Researcher: The target is a MADF domain-containing protein from Macrosiphini.

Target sequence: MATSKSKYSLNEENVLKLITLYRHHEVLWNVKLSQYKNKDARNQAYKTISEEMNEPNFGPSDVPIKIKNLRTGYHQEKRKVEDSKKSASGANDVYKPKVFWFEALDIFLHPVVESRKTHSNLVIF

Starting minibinder sequence: MIDLKAMSRDELHDYLEDAIEELYDNEDKDDGSASTKELKKLIDRILDLLAQYMKENGEFDYFEEDQ

Structure prediction before any mutation:
């Protein structure tokens, strides 16, 4: 059963709030932490984020779903940026993400792809 | 050899995280080894499948691409 899109959908302010909370919980995104795959630490982080979001239809089970979808969207946008660099002759030809949340995630998620891609750009050509 | 299309969305997310972690370990050497290229291709394939699931299920709220 689909909840109403308007009621279930997080508005821009709440999406950015979710991203801020996500960034504060490094166990959910920093692959270099010893606790990164610790299931109890991750579940506690989801619960804490849900409580701080304080939205009527946004419980602890919704947090990982939304975060996973944001990560997917971020990496898809980041891939478009990196792919456009292969054919770009200058900065104006590089793809610019238009989604409002991209920069908020790019602050802390970029190390997975961006830093290695930048090092490899000349080799790919 | 893993069949990504047979995996659940949760399994794909977990596998993505595993691939990212391994990519970080390889990047300490700063080389374009075959294993690094394979990991990047794997990550790209996982991202494509996850995005496809989101499109097929009408999960566009966090994209807000109509702007």
């Amino acid at each position: 059963m689909a909840t109403s899109k308007s009621k279930y959908s997080l508005n821009e302010e709440n999406v950015l709030k979710l991203i801020t909370l996500y960034r504060h919980h490094e166990v959910l995104w920093n692959v270099k932490l010893s606790q990164y795959k610790n299931k109890d630490a991750r579940n506690q982080a989801y619960k804490t984020i849900s409580e701080e979001m304080n939205e009527p239809n946004f419980g602890p089970s919704d947090v990982p779903i939304k975060i996973k979808n944001l990560r997917t969207g971020y990496h898809q946008e980041k891939r478009k940026v990196e792919d456009s660099k292969k054919s770009a002759s200058g900065a104006n030809d590089v793809y610019k993400p238009k989604v409002f949340w991209f920069e908020a995630l790019d602050i802390f998620l970029h190390p997975v792809v961006e830093s290695r891609k930048t090092h490899s750009n000349l080799v790919i050509f | 050899m893993i069949d990504l299309k047979a995996m659940s969305r949760d399994e794909l997310h977990d596998y993505l995280e595993d691939a990212i972690e391994e990519l970080y370990d390889n990047e300490d050497k700063d080389d374009g080894s075959a294993s690094t290229k394979e990991l990047k291709k794997l990550i790209d394939r996982i991202l494509d499948l996850l995005a496809q699931y989101m499109k097929e299920n009408g999960e566009f709220d966090y994209f807000e691409e109509d702007q």

Modeller: All structures and binding effects here are computed predictions, with no experimental measurements behind them.

Researcher: What do the binder swaps Tyr24 to Gln and Tyr62 to Phe do?

Modeller: Predicted affinity increases, making this mutant the current lead. Phe62 keeps the backbone hydrogen bond to target Trp101 and, in a shifted pose, nestles against Val15, Lys66, Asn69, Leu70 and Trp101. Position 24 trades contact with target Val31 and Lys32 for a brush with Val113. A ring without a hydroxyl plausibly suits the largely nonpolar patch around 62, though neither swap is isolated.

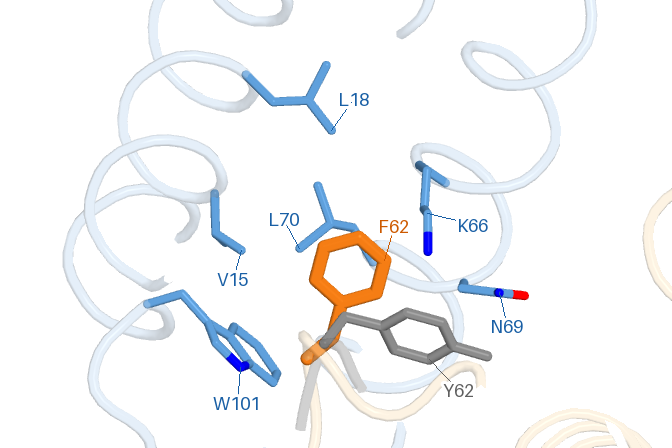
Binder Tyr62 to Phe, with the old side chain gray, the new one orange, and target residues including Val15, Leu70 and Trp101 blue. The close-ups each come from a single predicted structure, whose polar contacts are dashed; the text goes by what most predictions agree on, which may be fewer bonds.

Researcher: What about Asp44 to Glu, Leu47 to Lys and Phe62 to Met?

Modeller: That mutant scores far below the current lead and has no reliable pose. Asp44 had a salt bridge to target Arg79, Leu47 lay against target Thr72, His75 and Gln76, and Phe62 filled its patch. Losing the ring and adding positive charge near a basic surface may both hurt.

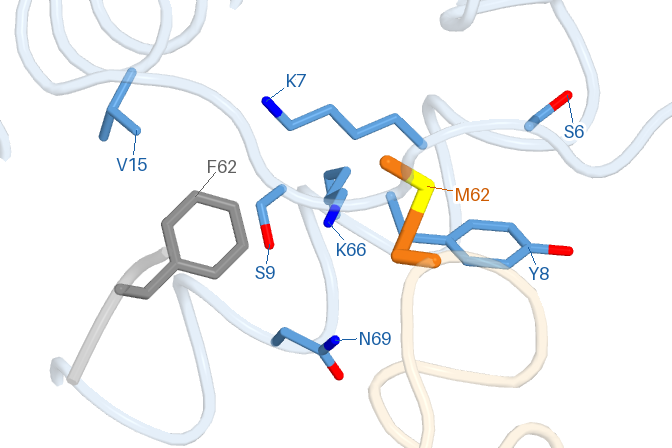
Binder Phe62 to Met, overlaid on the earlier pose, with target Val15, Lys66 and Asn69.

Researcher: And Glu17 to Arg, Glu21 to Gln and Phe62 to Ala?

Modeller: Predicted affinity decreases sharply. No dependable pose emerges, but the old contacts suggest reasons. Glu17 paired with target Arg71, which arginine would likely repel, and alanine is too small to replace the ring at 62. Glu21 only grazed target Val31 and Tyr36.

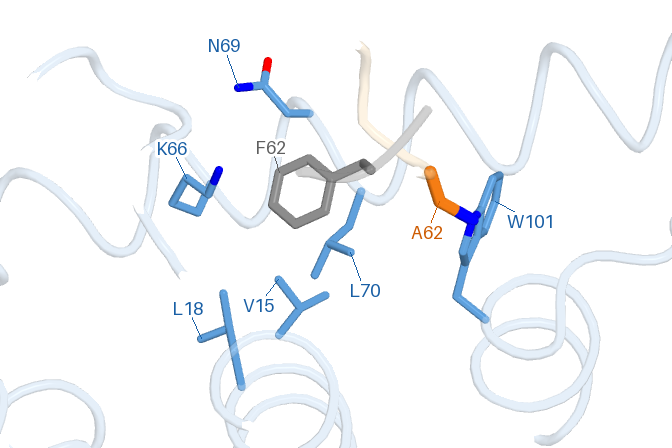
Binder Phe62 to Ala, with target Val15, Leu70 and Trp101.

Researcher: How do Ile43 to Leu, Phe62 to Gln and Glu64 to Gln fare?

Modeller: The mutant ranks worse, and its placement is uncertain. Ile43 only skimmed target Arg79, as Glu64 did target Lys98 and Val99, so I suspect mainly the polar amide replacing the well-packed Phe62.

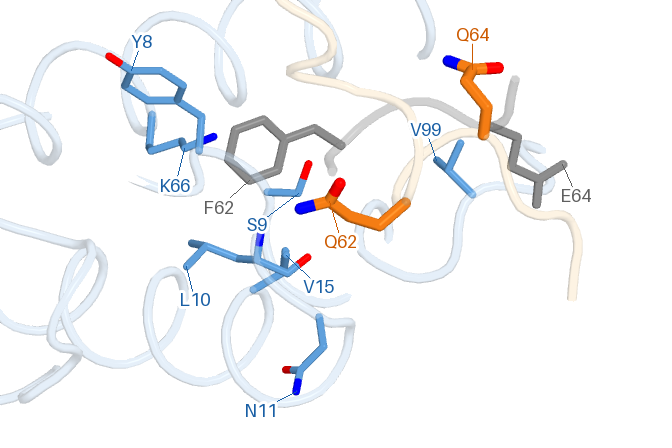
Binder Phe62 to Gln and Glu64 to Gln, overlaid on the earlier pose, with target Val15, Lys66 and Val99.

Researcher: What happens with Asp10 to Glu and Asp61 to Trp?

Modeller: Predicted affinity is about unchanged, so the current lead stays. Either acid at 10 pairs with target Lys68. Asp61 had a salt bridge to target Lys66 and a hydrogen bond to the Leu10 backbone, whereas Trp61 just brushes target Trp101. The pose shifts and Phe62 loses some packing, but binder Lys40 also moves clear of target Lys86, perhaps compensating by easing repulsion.

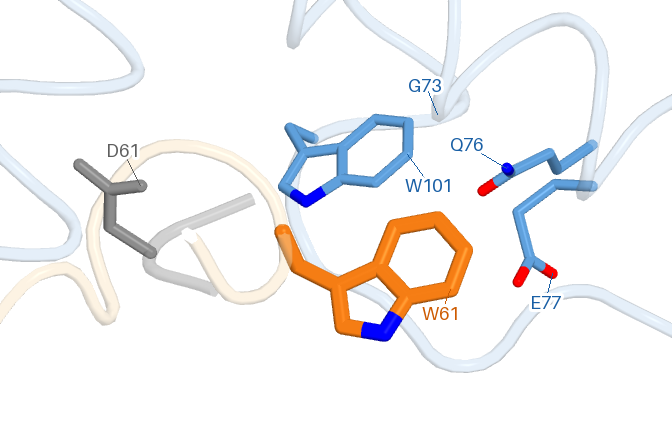
Binder Asp61 to Trp, with the old binder overlaid on the new pose, and target Gln76, Glu77 and Trp101.

Researcher: And Leu47 to Ile with Glu64 to Gly?

Modeller: This scores about level with the current lead and is not kept. Ile47 holds target His75 and Gln76 but lets go of Thr72, while position 64 had little contact to lose. In the shifted pose, binder Glu17 gains a salt bridge to target Arg42, so gains and losses may cancel.

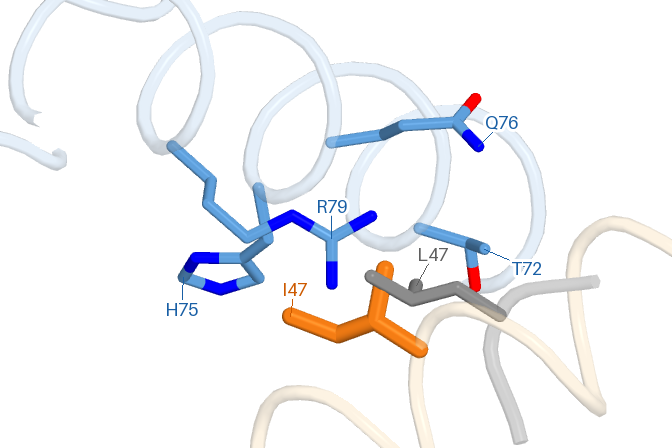
Binder Leu47 to Ile, with target Thr72, His75 and Gln76.

Researcher: What about His13 to Tyr, Glu17 to Tyr and Leu47 to His?

Modeller: They come out behind in the prediction, without a trustworthy pose. His13 rested on target Lys68, Glu17 paired with target Arg71, and Leu47 covered the target helix around His75. Tyrosine cannot replace the acid's charge, and the new rings may fit poorly.

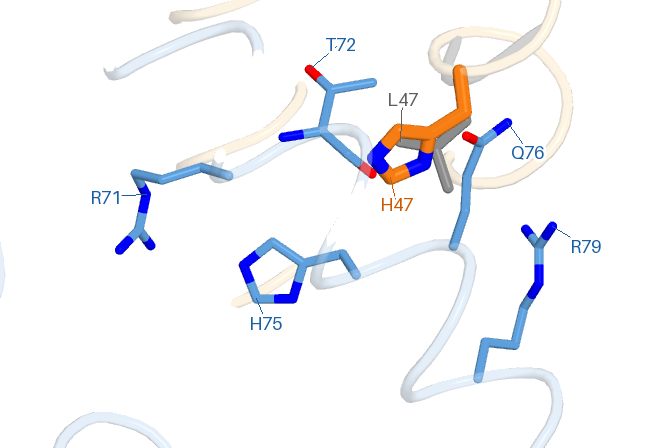
Binder Leu47 to His, overlaid on the earlier pose, with target Thr72, His75 and Gln76.

Researcher: What comes of Gln24 to Tyr, Lys40 to Arg and Ala51 to Leu?

Modeller: Together they are predicted to stabilize the complex, and this becomes the current lead. Ala51 hardly reached target Gln76, whereas leucine lies against both Thr72 and Gln76, plausibly filling a gap. Arg40 adds a backbone hydrogen bond with target Arg79, though it remains near the like-charged Lys86. The restored Tyr24 makes no lasting contact, and binder Phe63 gains packing against target Trp101.

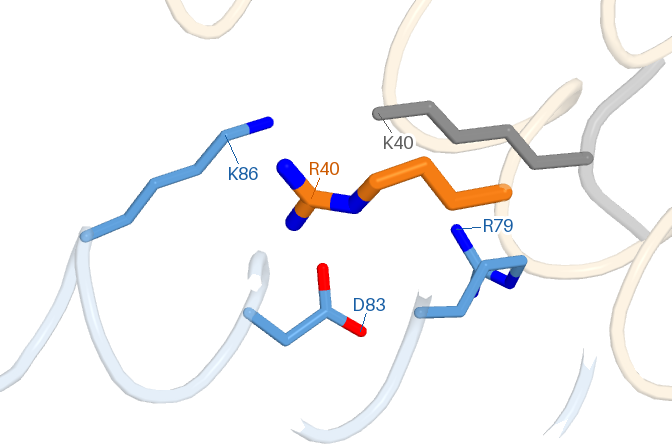
Binder Lys40 to Arg, with target Arg79, Asp83 and Lys86.

Researcher: How about Ile43 to Gln, Glu59 to Thr and Phe63 to Thr?

Modeller: The mutant ranks far worse and cannot be placed reliably. Ile43 leaned on target Arg79, Glu59 hydrogen-bonded to target Asn69, and Phe63 covered target Gly73, Val99 and Trp101. Polar replacements probably sacrifice packing, and threonine at 59 may be too short for the hydrogen bond.

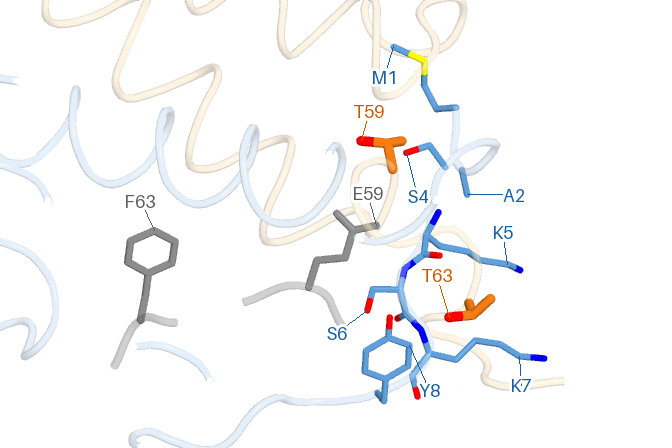
Binder Phe63 to Thr and Glu59 to Thr, overlaid on the earlier pose, with target Lys5, Ser6, Lys7 and Tyr8.

Researcher: And Asp28 to Trp with Arg40 to Asp?

Modeller: The pair is predicted to destabilize the complex greatly, leaving no credible pose. Asp28 had no stable contact, while Arg40 had its backbone hydrogen bond with target Arg79. An acid at 40 might seem suited to nearby target Lys86, so these contacts do not explain the result.

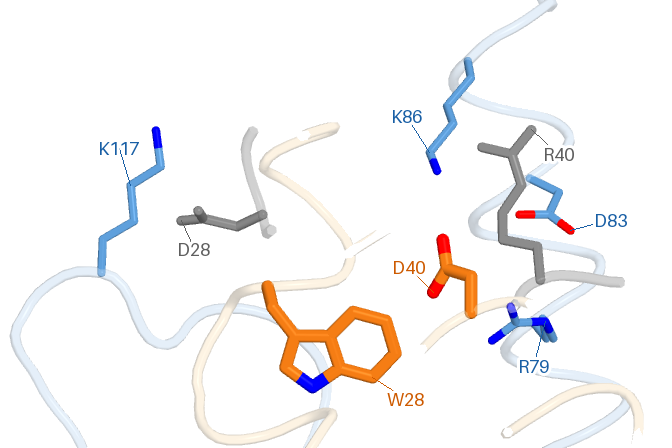
Binder Arg40 to Asp and Asp28 to Trp, with target Arg79, Asp83, Lys86 and Lys117.

Researcher: What do Ser8 to Ile, Tyr53 to Ala and Asp61 to Lys give?

Modeller: A mutant that scores far below the current lead, with its pose unresolved. Asp61 engaged target Ser9, Leu10 and Lys66, and lysine could turn its salt bridge with Lys66 into repulsion. Neither Ser8 nor Tyr53 consistently touched the target, though removing the tyrosine might weaken the binder's own fold.

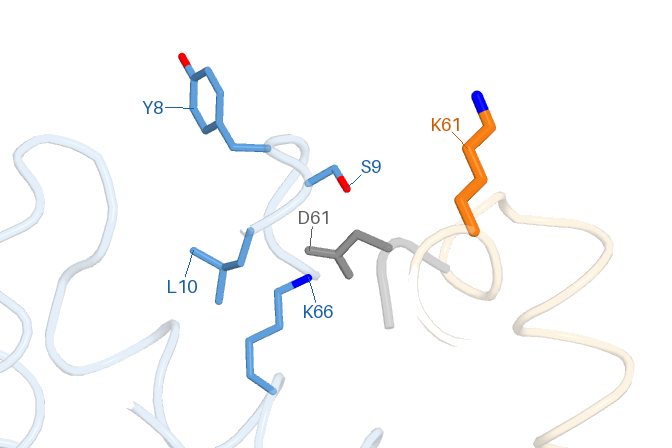
Binder Asp61 to Lys, with target Ser9, Leu10 and Lys66.

Researcher: What about Leu51 to Ala and Phe62 to Tyr?

Modeller: Predicted affinity decreases. Ala51 keeps target Gln76 but loses Thr72. Tyr62 stays on target Trp101 and hydrogen-bonds to Lys66, yet leaves Val15, Asn69 and Leu70. The pose shifts, and binder Asp10 loses its salt bridge to target Lys68. Reduced packing at either position could be responsible.

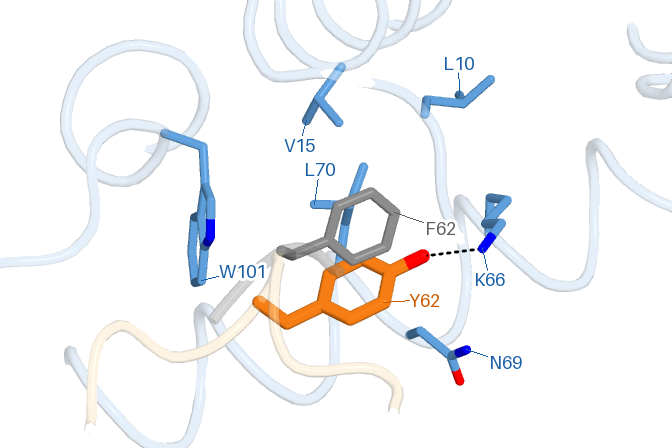
Binder Phe62 to Tyr, with target Val15, Lys66 and Trp101.

Researcher: And Val in place of Ile20, that is Ile20 to Val, with Ser35 to Arg and Leu47 to Ile?

Modeller: This mutant comes out ahead in the prediction and becomes the current lead. Val20 retains contact with target His75, which binder Leu16 now joins. Ile47 again gives up target Thr72, and position 35 has no steady contact before or after. Binder Leu51 and Phe63 lose some packing, so the contacts offer no clear reason for the gain.

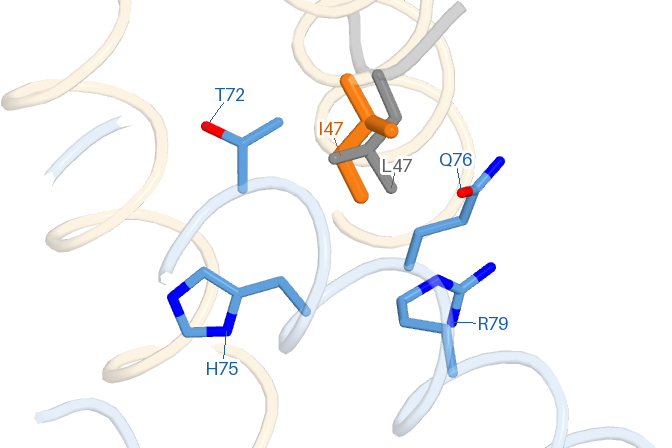
Binder Leu47 to Ile, with target Thr72, His75, Gln76 and Arg79.

Researcher: How do Val20 to Ile, Arg40 to Lys and Phe62 to Tyr compare?

Modeller: They rank worse. Position 20 still meets target His75, but Lys40 lacks arginine's packing against target Arg79. Tyr62 does reach target Val15 and Leu70 this time, while losing its packing against Asn69 and Trp101. In the shifted pose, binder Asp61 loses its bonds to target Leu10 and Lys66, suggesting that accommodating the hydroxyl disturbs the loop.

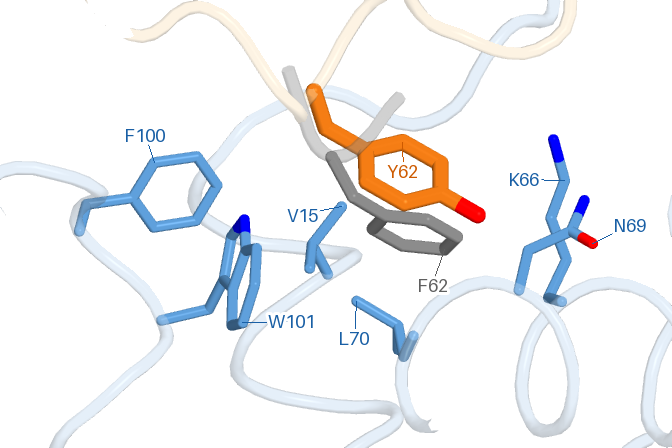
Binder Phe62 to Tyr, with target Val15, Leu70, Phe100 and Trp101.

Researcher: What about Asp28 to Gln and Phe62 to Trp?

Modeller: The prediction is roughly a tie, and neither swap is kept. Trp62 sits against target Leu10, Val15, Leu70 and Trp101, without the former backbone hydrogen bond. The pose shifts, and binder Phe63 regains target Trp101. Position 28 loses only a glancing contact with target Val113. The patch appears to tolerate another large aromatic side chain.

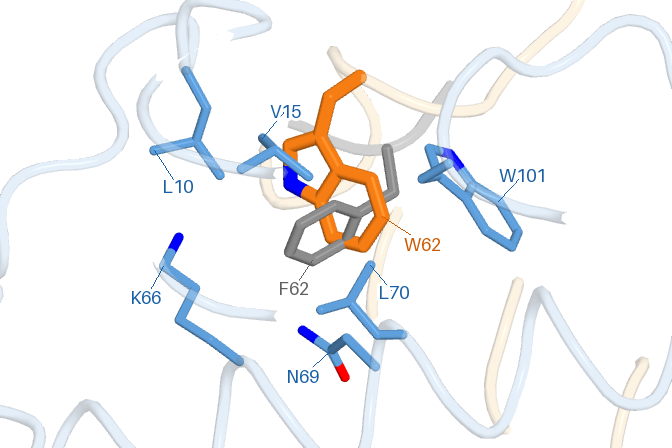
Binder Phe62 to Trp, with target Leu10, Val15, Leu70 and Trp101.

Researcher: And Asn26 to Ala with Lys29 to Ile?

Modeller: This mutant scores above the current lead and replaces it. Neither position touches the target consistently, before or after. Elsewhere, binder Leu51 regains target Gln76, while binder Asp44 approaches the like-charged target Asp83. Any benefit seems indirect, perhaps through alanine favoring the binder's first helix.

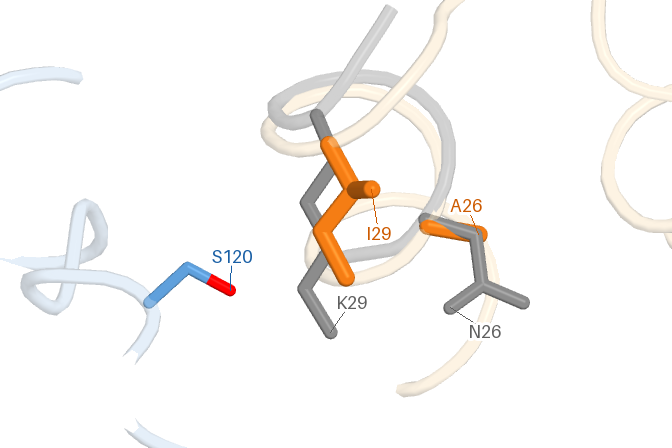
Binder Lys29 to Ile and Asn26 to Ala, with target Ser120.

Researcher: What happens with Leu16 to Thr and Met54 to Asn?

Modeller: Predicted affinity decreases steeply. Leu16 rested on target His75, and Met54 on target Asn69 and Thr72. Their shorter, polar replacements only graze Thr72 and Asn69, respectively. Binder His13 gains hydrogen bonds to target Lys68 and Asn69 as binder Arg9 loses its bond to Asn69. The new polar contacts apparently cannot make up for the lost packing.

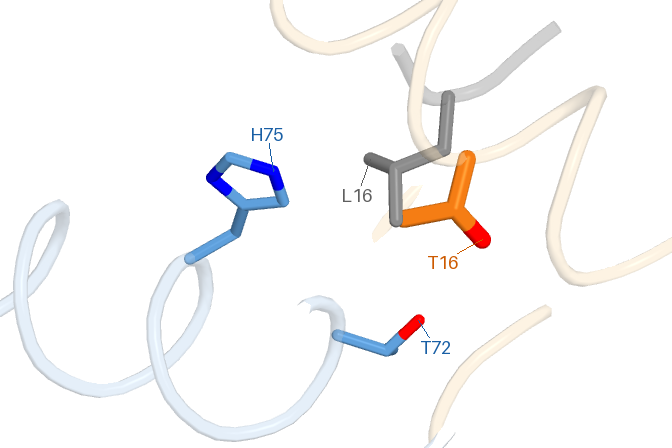
Binder Leu16 to Thr, with target Thr72 and His75.

Researcher: How about Arg9 to Met, Arg40 to Gln and Phe63 to Leu?

Modeller: That mutant comes out behind in the prediction. Met9 loses the hydrogen bond to target Asn69. Where Phe63 lay on target Gly73, leucine merely brushes Asn69 and Trp101 in a shifted pose. Gln40 keeps contact with target Arg79 without the like charge, but any relief seems outweighed by the other losses.

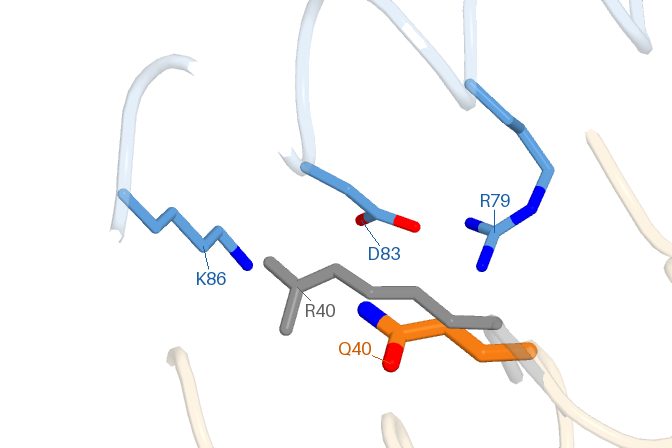
Binder Arg40 to Gln, with target Arg79, Asp83 and Lys86.

Researcher: Which design is best overall?

Modeller: The current lead that gained Ala26 and Ile29, which ranks far better than the start and has a confidently predicted interface. It also carries Val20, Arg35, Arg40, Ile47, Leu51 and Phe62.

Its sequence is: MIDLKAMSRDELHDYLEDAVEELYDAEDIDDGSARTKELRKLIDRIIDLLLQYMKENGEFDFFEEDQ

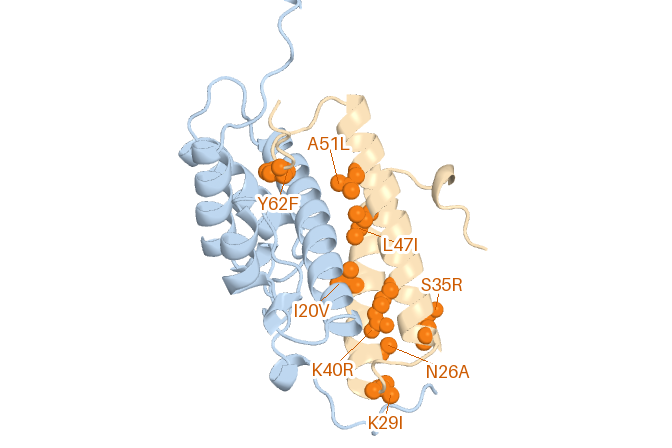
The whole final complex, with the target pale blue, the binder pale orange and side chains that differ from the start as orange spheres.

Researcher: So what does this target want from a binder?

Modeller: The predictions favor a large, mostly nonpolar ring at binder position 62, against target Val15, Leu70 and Trp101. Phenylalanine suits it and tryptophan seems tolerated. Beside it, they favor Phe63 over target Gly73. Along the target helix from Asn69 to Arg79, they favor hydrophobic side chains at binder positions 16, 20, 43, 47, 51 and 54.

Around that core, binder acids meet target bases: Asp10 with Lys68, Glu17 with Arg71, Asp25 with Arg116, Asp31 with Lys86, Asp44 with Arg79, and Asp61 with Lys66, although that last pair appears dispensable. Binder Arg9 and Glu59 hydrogen-bond to target Asn69.

The predictions argue against small or polar replacements in the hydrophobic core, tyrosine or nonaromatic residues at 62, positive charges at 17, 47 or 61, and possibly an acid at 40. Since every mutant combines swaps, each preference at a single position remains an inference.